# An antibody Fv against a thioredoxin family protein

The target was a thioredoxin family protein from the Bacteroidota/Chlorobiota group.

Target sequence: MDVLIIATKDCSHRPILEKKMKEMDVEYTVKYVEDDPETMRKYQIRNSPNLVVNEELVFSPSPDRSLPSDEELKNFINRED

Starting Fv, numbered sequentially along each chain: VH: EVQLQESGPSLVKPSQTLSLTCSVTGDPSNVLRWSWIRKFPGNKLEYMGYILTGGGTNYHPSLKSRISITRDTSKNQYYLQLNSVTTEDTATYYCASEPSQVWGAGTTVTVSS VL: DIVLTQSPATLSVTPGDSVSLSCRASQSISDHLHWYQQKSHESPRLLIKYASTRLSGIPSRFSGSGSGTDFTLSINSVETEDFGMYFCQQRKKLPRTFGGGTKLEIK

Structure prediction before any mutation:
Amino acid sequence: MDVLIIATKDCSHRPILEKKMKEMDVEYTVKYVEDDPETMRKYQIRNSPNLVVNEELVFSPSPDRSLPSDEELKNFINRED
Amino acid sequence: EVQLQESGPSLVKPSQTLSLTCSVTGDPSNVLRWSWIRKFPGNKLEYMGYILTGGGTNYHPSLKSRISITRDTSKNQYYLQLNSVTTEDTATYYCASEPSQVWGAGTTVTVSS
Amino acid sequence: DIVLTQSPATLSVTPGDSVSLSCRASQSISDHLHWYQQKSHESPRLLIKYASTRLSGIPSRFSGSGSGTDFTLSINSVETEDFGMYFCQQRKKLPRTFGGGTKLEIK
């Protein structure tokens, strides 16, 4: 399972998402929008933070949602390959 | 919380398949993964792999060609198969729940002719 | 694979001594390092998660520190029940790997 967080360096929600990954004991990486334009193009990133699981963008923020719920996170991680 | 107990043969011959069972009791609702870990003579630990509650697996690359972790959810049992064993597979085998980090007591398996 | 090197291999002490156990990673793992204790005839027990977070029920004489590649488990005033094996484990990258262990034994 490959878990990627894509965020801006100033994102206030990225640390919260990282804490949730640690609570679930999940290996993950972080890529920053400022440092990785290829990743931004690949996933068409427009905001922060984003979650990619097994190369599929499973979460991006919207005006009414900055982070996924804990139940959504568990479902994203507990996916079949 | 959960309780875990490993079971299986204590002696397996080289080239055979090692088959172990992890039996789970208690409330598994907060468990995301069930893992297998082994401890070799000389106190070396190896994380062998896991099965997600949704059924996906991840295996240590050095074992991937001969390991299988499976489940029977109706029995609350999780299984380890390791094919084509050698004496280097002699170890104490543990199952564990994650993220809760509850471990079974372990079962010692000797691979010998 | 990320290799974890623990030192020393054996640490002989008298109860009441304070000790430090080292774990060094072959590449940066940020703070993604756990510490386990294993006493004779027992399963491993998680003491510290993510370098410095002590689990509930673990005595305050245990503490962890470090980030990146160099990590330390400290035991202030070792008690007789503390003797046994100590392992570090990295959780940054699959496959998860353990260090070779430090045996804490009575002098």
């Amino acid at each position: 399972m490959d878990v990627l967080i894509i965020a801006t360096k100033d994102c206030s929600h990225r640390p919260i998402l990282e804490k949730k990954m640690k609570e679930m004991d999940v290996e993950y990486t972080v890529k920053y929008v400022e440092d990785d334009p290829e990743t931004m193009r690949k996933y068409q990133i427009r905001n922060s933070p984003n979650l990619v699981v097994n190369e599929e963008l499973v979460f991006s923020p919207s005006p009414d949602r900055s982070l996924p719920s804990d139940e959504e996170l568990k479902n994203f991680i507990n996916r079949e390959d | 919380e959960v309780q875990l107990q490993e079971s299986g043969p204590s002696l397996v011959k080289p080239s055979q398949t090692l088959s172990l069972t992890c039996s789970v009791t208690g409330d598994p609702s907060n468990v995301l993964r069930w893992s297998w870990i082994r401890k070799f003579p000389g106190n070396k630990l190896e994380y062998m792999g896991y099965i997600l509650t949704g059924g996906g697996t991840n295996y240590h690359p050095s074992l991937k060609s001969r390991i299988s972790i499976t489940r029977d959810t109706s029995k609350n049992q999780y299984y380890l198969q390791l094919n084509s064993v050698t004496t280097e597979d002699t170890a104490t085998y543990y199952c564990a729940s994650e993220p809760s980090q509850v471990w079974g007591a372990g079962t010692t398996v000797t691979v010998s002719s | 694979d990320i290799v974890l090197t623990q030192s020393p291999a054996t640490l002989s002490v008298t109860p009441g001594d304070s000790v430090s156990l080292s774990c060094r990673a072959s590449q940066s793992i940020s703070d993604h390092l756990h510490w386990y204790q294993q006493k004779s005839h027992e399963s491993p027990r998680l003491l510290i998660k993510y370098a410095s977070t002590r689990l509930s029920g673990i005595p305050s004489r245990f503490s962890g520190s470090g980030s990146g590649t160099d990590f330390t488990l400290s035991i202030n005033s070792v008690e007789t029940e503390d003797f046994g094996m100590y392992f570090c484990q990295q959780r940054k990258k699959l496959p998860r790997t353990f260090g070779g262990g430090t045996k804490l034994e009575i002098k």

All structures and binding changes described here were predicted by computation, and none was confirmed by measurement.

## CDR-H2 and the contacts around target K22 and D25

With heavy-chain L52->F and light-chain R91->S in place, the first mutant was predicted to bind far worse than the starting Fv, which remained the working design. Heavy-chain L52, in CDR-H2, had rested against target N78, and light-chain R91, in CDR-L3, had formed a salt bridge with target D25. The mutant could not be placed on the target with confidence. Serine cannot replace that charge and phenylalanine needs more room than leucine, so either change could have been responsible.

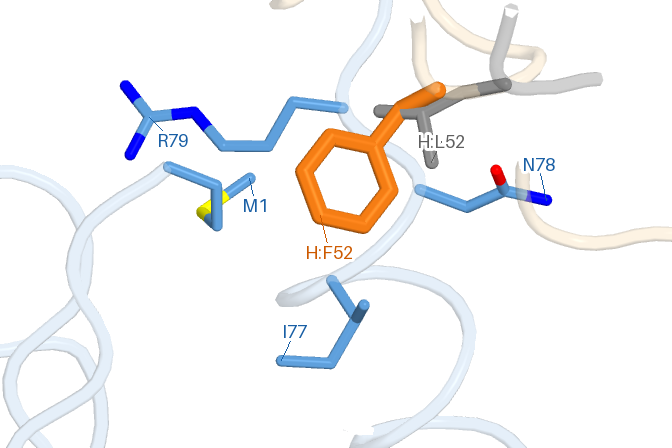
Heavy-chain L52->F near target I77, N78 and R79, with the old side chain gray, the new one orange and target residues blue. Here and below, any dashes link polar atoms that lie close in one sampled model; only those that persist from model to model count as bonds in the text.

Introducing heavy-chain R33->I and light-chain Y50->R greatly decreased the predicted affinity. Heavy-chain R33, in CDR-H1, had hydrogen-bonded to the backbone of target M24 and D25, which an isoleucine side chain cannot do. Light-chain Y50, in CDR-L2, had lain against target K22 and bonded to its backbone, so arginine there risked bringing positive charges together. No reliable complex emerged to distinguish these effects.

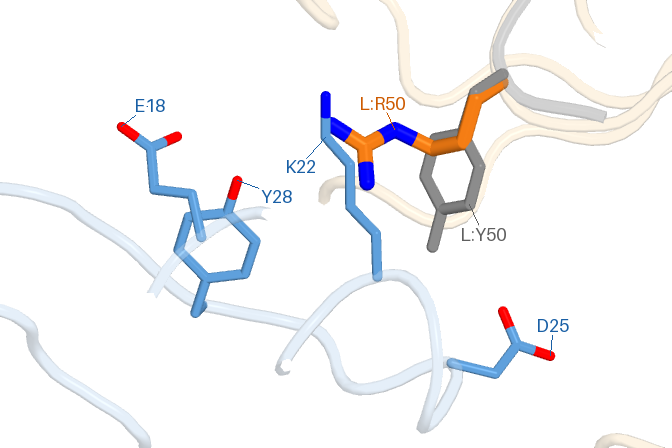
Light-chain Y50->R, overlaid on the earlier design's pose, with target E18, K22, D25 and Y28.

The mutant carrying heavy-chain L52->D and light-chain Y50->P fell far short of the working design in modelled binding. The aspartate only grazed target I77 and N78, and the proline scarcely reached target K22. Heavy-chain T53 and G54 also lost their backbone hydrogen bonds to target N78. New contacts formed, from heavy-chain P99 to target D25 and from light-chain K49 to target E23 and D25, but apparently did not compensate for the loosening at both changed sites.

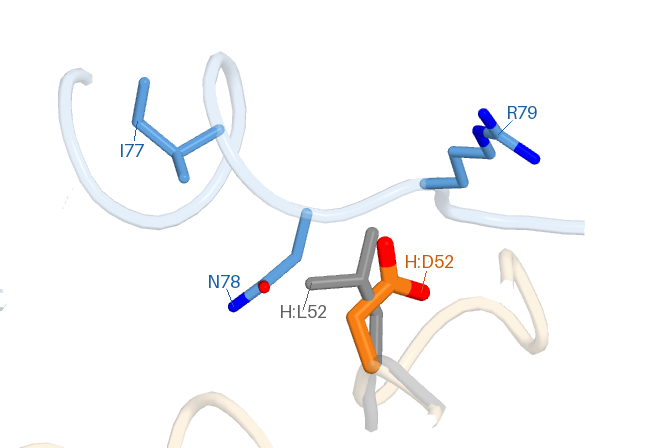
Heavy-chain L52->D with target I77, N78 and R79.

## The light-chain loops

When light-chain H32->Y was introduced, the prediction was much looser binding. This CDR-L1 histidine had nestled against target K22 and Y28, and its replacement left no dependable binding arrangement. Tyrosine is also aromatic but is longer, which suggests that the site had little spare room.

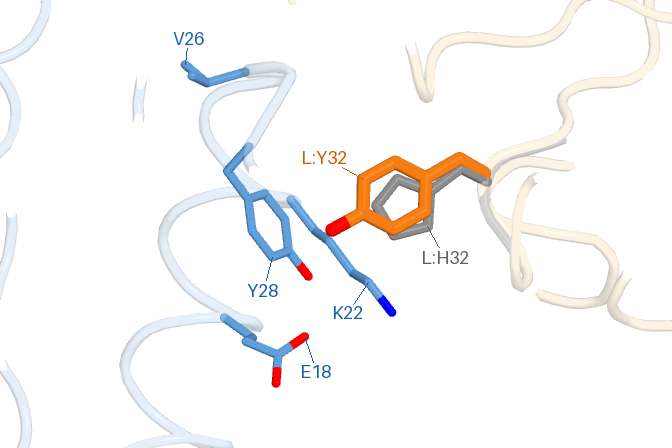
Light-chain H32->Y, overlaid on the earlier design's pose, with target K22, V26 and Y28.

As a result of light-chain Y50->R and R96->Q, much of the predicted affinity was lost. Besides giving up the tyrosine on target K22, this mutant removed a CDR-L3 arginine that had lain along target E27, formed a salt bridge with it and bonded to the backbone of target D25. Glutamine can donate hydrogen bonds but has no charge to pair with a glutamate. The complex was again unresolved, and neither change could be singled out.

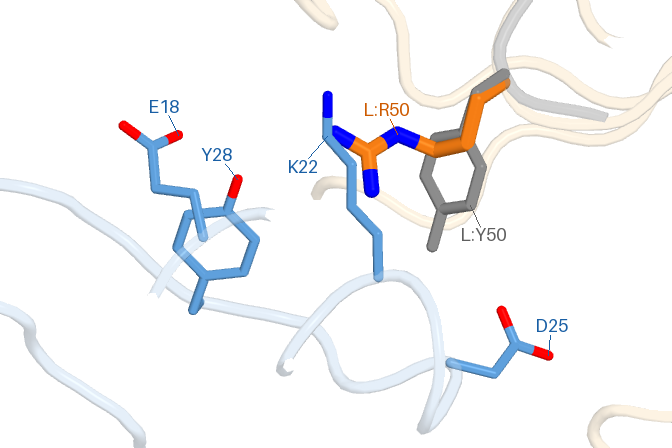
Light-chain Y50->R, superimposed on the earlier design's pose, with target K22, D25 and Y28.

With light-chain K93->Y in place, the Fv was expected to bind far worse. The CDR-L3 lysine had only brushed target E27, yet the mutant had no trustworthy pose. Losing a positive charge near the glutamate may have mattered, but so slight a contact did not explain so large an effect.

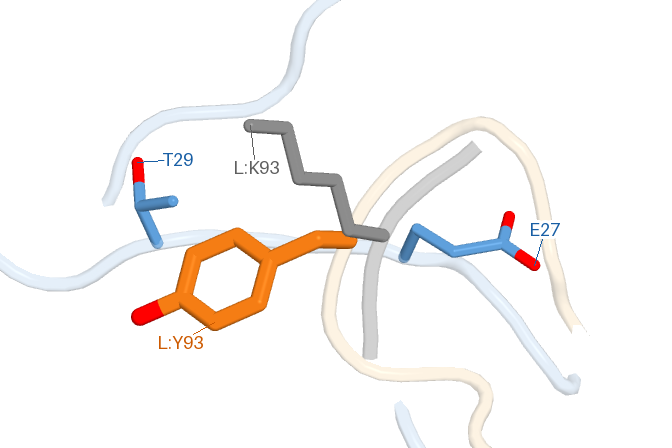
Light-chain K93->Y with target E27 and T29.

## CDR-H2 and target N78

Introducing heavy-chain T53->D sharply decreased the computed affinity. The threonine had hydrogen-bonded through both its backbone and its side chain to target N78, in the loop near the target's C-terminus. No convincing complex was found with aspartate, which adds a negative charge and, unlike a hydroxyl, normally cannot donate a hydrogen bond.

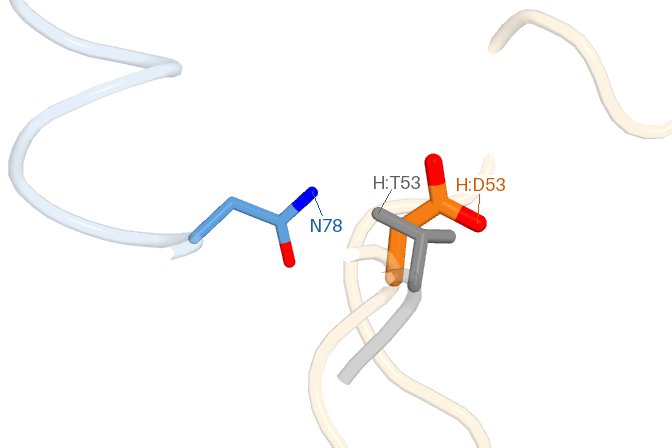
Heavy-chain T53->D with target N78.

The mutant carrying both heavy-chain L52->N and T53->D outperformed the working design in predicted binding and took its place. Heavy-chain N52 kept the leucine's packing against target N78 and added a hydrogen bond to the backbone of target R79. Heavy-chain D53 merely leaned on target N78, without the threonine's bonds, while heavy-chain G54 now bonded to that residue backbone to backbone.

This mutant differed from the preceding one only at heavy-chain position 52, so asparagine made the difference when aspartate was its neighbor. Its amide, similar in size to leucine's side chain but able to donate hydrogen bonds, probably suited the exposed backbone of the target loop.

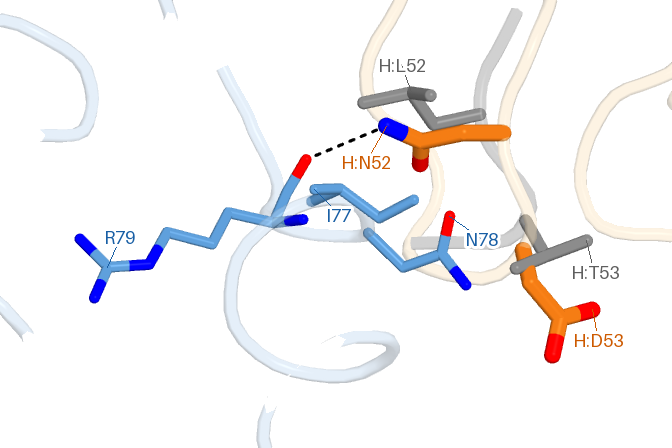
Heavy-chain L52->N and T53->D with target I77, N78 and R79.

## CDR-H3, CDR-L3 and their neighbors

When heavy-chain P99->H and light-chain L94->I were introduced, modelled binding became far looser. Heavy-chain P99, in CDR-H3, had sat against target M24, and light-chain L94, in CDR-L3, against target E27. The mutant's position on the target was uncertain. Histidine would replace a compact, rigid nonpolar contact with a larger polar ring, and isoleucine branches closer to the backbone than leucine, so either might have disturbed the fit.

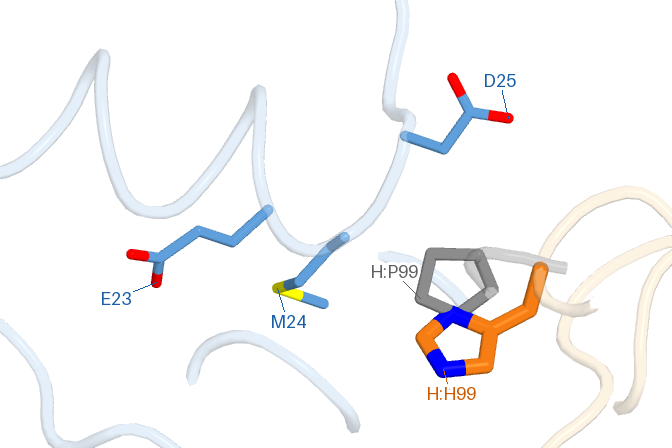
Heavy-chain P99->H with target E23, M24 and D25.

As a result of heavy-chain N52->L and light-chain R96->W, predicted affinity dropped steeply. Leucine could not keep the asparagine's bond to the backbone of target R79, and tryptophan could not keep the arginine's salt bridge with target E27. No credible complex was obtained. The mutant also recreated the heavy-chain L52 and D53 pairing that had already fared poorly, so the tryptophan's own effect remained unknown.

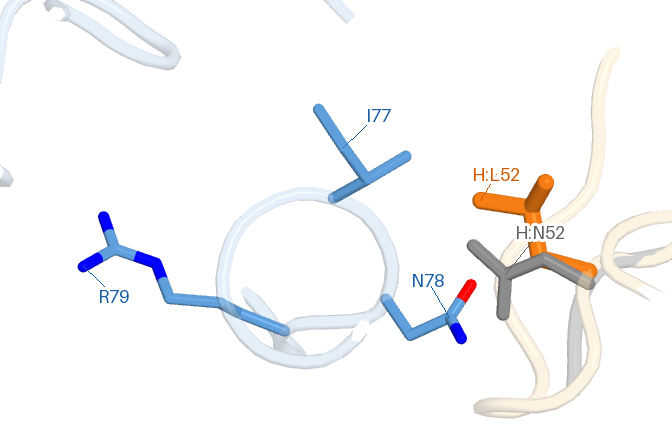
Heavy-chain N52->L with target I77, N78 and R79.

With light-chain K92->R in place, the Fv was predicted to bind about as well as the working design, and the change was not kept. Both lysine and arginine at this CDR-L3 position made only glancing contact with target E27 and Y28. Preserving the charge at a peripheral site plausibly altered little.

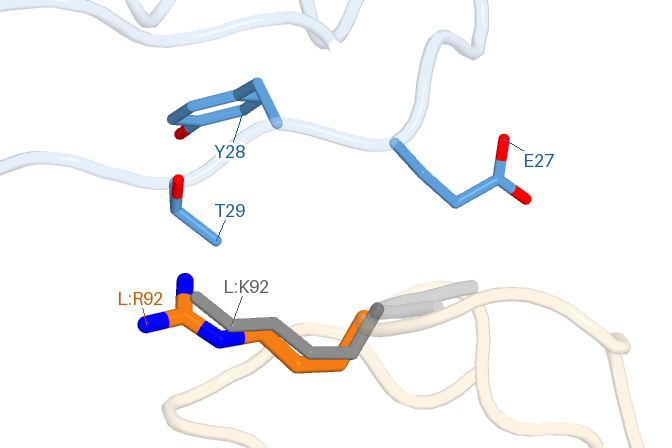
Light-chain K92->R with target E27, Y28 and T29.

## CDR-H1 and the adjoining loops

Introducing heavy-chain L32->M and light-chain Y50->D decreased the modelled affinity by a wide margin. The CDR-H1 methionine kept the leucine's contacts with the target's helical residues M24 and K74 and also reached target I77. The aspartate, despite its complementary charge, hardly met target K22, where tyrosine had supplied packing and a hydrogen bond. Heavy-chain N52, D53 and G54 also lost interactions with target N78 and R79. The added methionine contact apparently could not offset these losses, although neither change was tested alone.

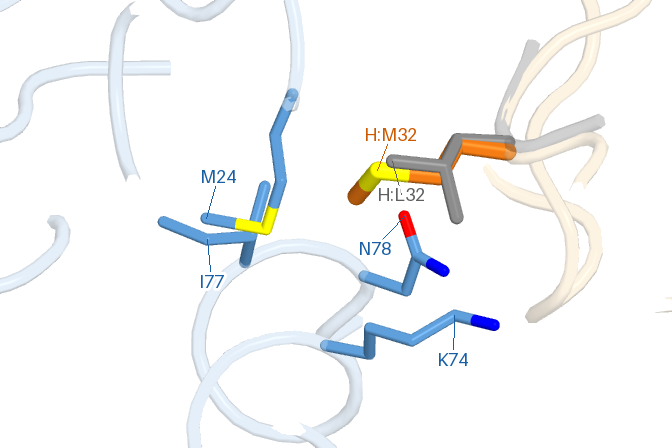
Heavy-chain L32->M with target M24, K74, I77 and N78.

The mutant carrying heavy-chain P28->T roughly matched the working design in computed binding and was not adopted. Neither residue at this CDR-H1 position made lasting contact with the target, which probably explains the tolerance.

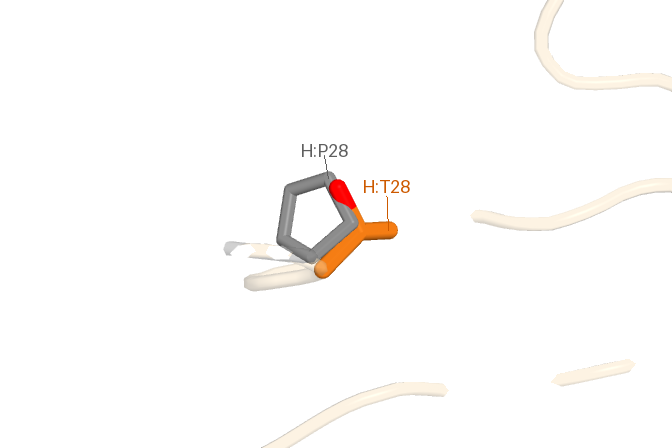
Heavy-chain P28->T, with no target residue close enough to be drawn.

When heavy-chain D53->S was introduced, the prediction was tighter binding, and this mutant became the working design. Where aspartate had only pressed against target N78, serine formed a hydrogen bond with it. The original threonine had also bonded there, suggesting that a small, neutral hydroxyl suited this amide better than a carboxylate did.

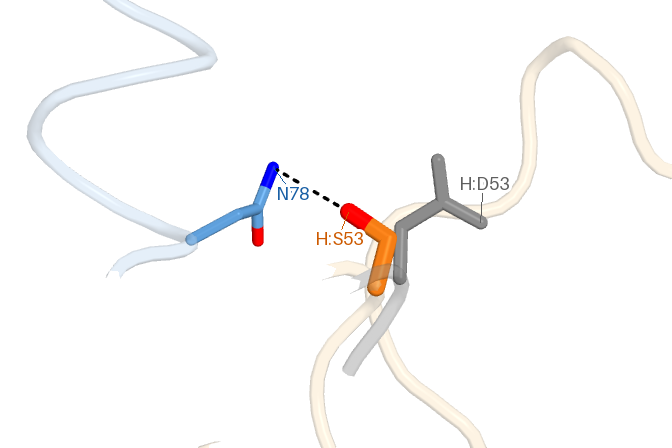
Heavy-chain D53->S with target N78.

As a result of heavy-chain R33->Y, a great deal of predicted affinity was lost, and the working design stood. Tyrosine settled against target V26 but gave up the arginine's hydrogen bonds to the backbone of target M24 and D25. Light-chain H34, Y50 and R91 also lost the hydrogen bonds they had been making to target D25. This single change implied that the arginine helped hold that stretch of the target in position for both chains.

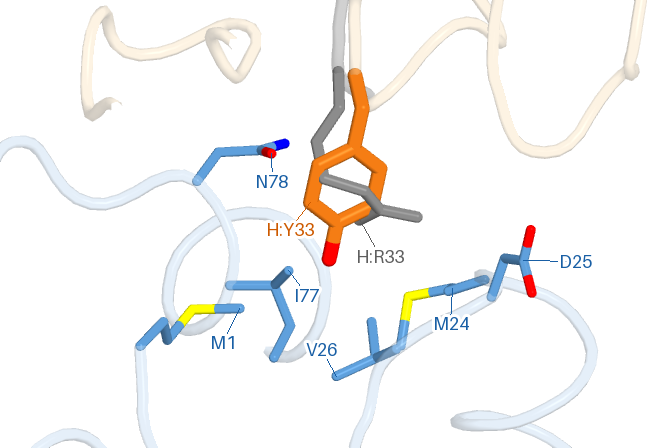
Heavy-chain R33->Y with target M24, D25, V26, I77 and N78.

## The assembled interface

The best design overall differed from the start by heavy-chain L52->N and T53->S, the latter reached by way of aspartate. It was predicted to bind far better than the starting Fv, and its interface was modelled with confidence.

Final Fv: VH: EVQLQESGPSLVKPSQTLSLTCSVTGDPSNVLRWSWIRKFPGNKLEYMGYINSGGGTNYHPSLKSRISITRDTSKNQYYLQLNSVTTEDTATYYCASEPSQVWGAGTTVTVSS VL: DIVLTQSPATLSVTPGDSVSLSCRASQSISDHLHWYQQKSHESPRLLIKYASTRLSGIPSRFSGSGSGTDFTLSINSVETEDFGMYFCQQRKKLPRTFGGGTKLEIK

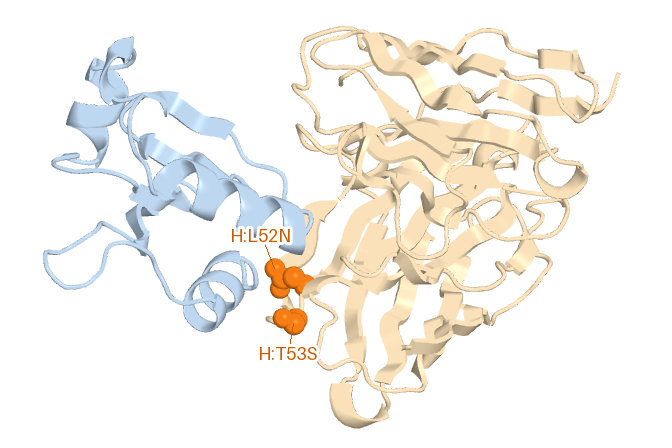
The whole final complex, with the target pale blue, the binder pale orange and the side chains that differ from the start as orange spheres.

## What the target wants from a binder

At target N78 and R79, the predictions favored small, neutral hydrogen-bonding side chains: asparagine at heavy-chain 52 and serine at heavy-chain 53. The backbone of heavy-chain G54 also bonded to target N78, and heavy-chain T57 bonded to target D81 in the final model.

Around target D25 and E27, they favored positive charge and hydrogen-bond donors. The evidence was clearest for heavy-chain R33, which held the backbone of target M24 and D25. Light-chain R91 and R96 supplied salt bridges, but were changed only alongside other residues. Light-chain H34 and Y50 added hydrogen bonds to target D25.

The remaining contacts were mostly packing: heavy-chain L32 and P99 on target M24, light-chain L94 on target E27, light-chain H32 on target Y28, and light-chain Y50 on target K22, which also paired with light-chain D31. Every mutant that replaced light-chain Y50 was predicted to bind far worse, though each carried a second change.

The predictions argued against tyrosine at heavy-chain 33 or at light-chain 32 or 93, and against aspartate at heavy-chain 53, especially beside leucine. They favored keeping the contacts around target D25 intact while refining the hydrogen bonds of CDR-H2.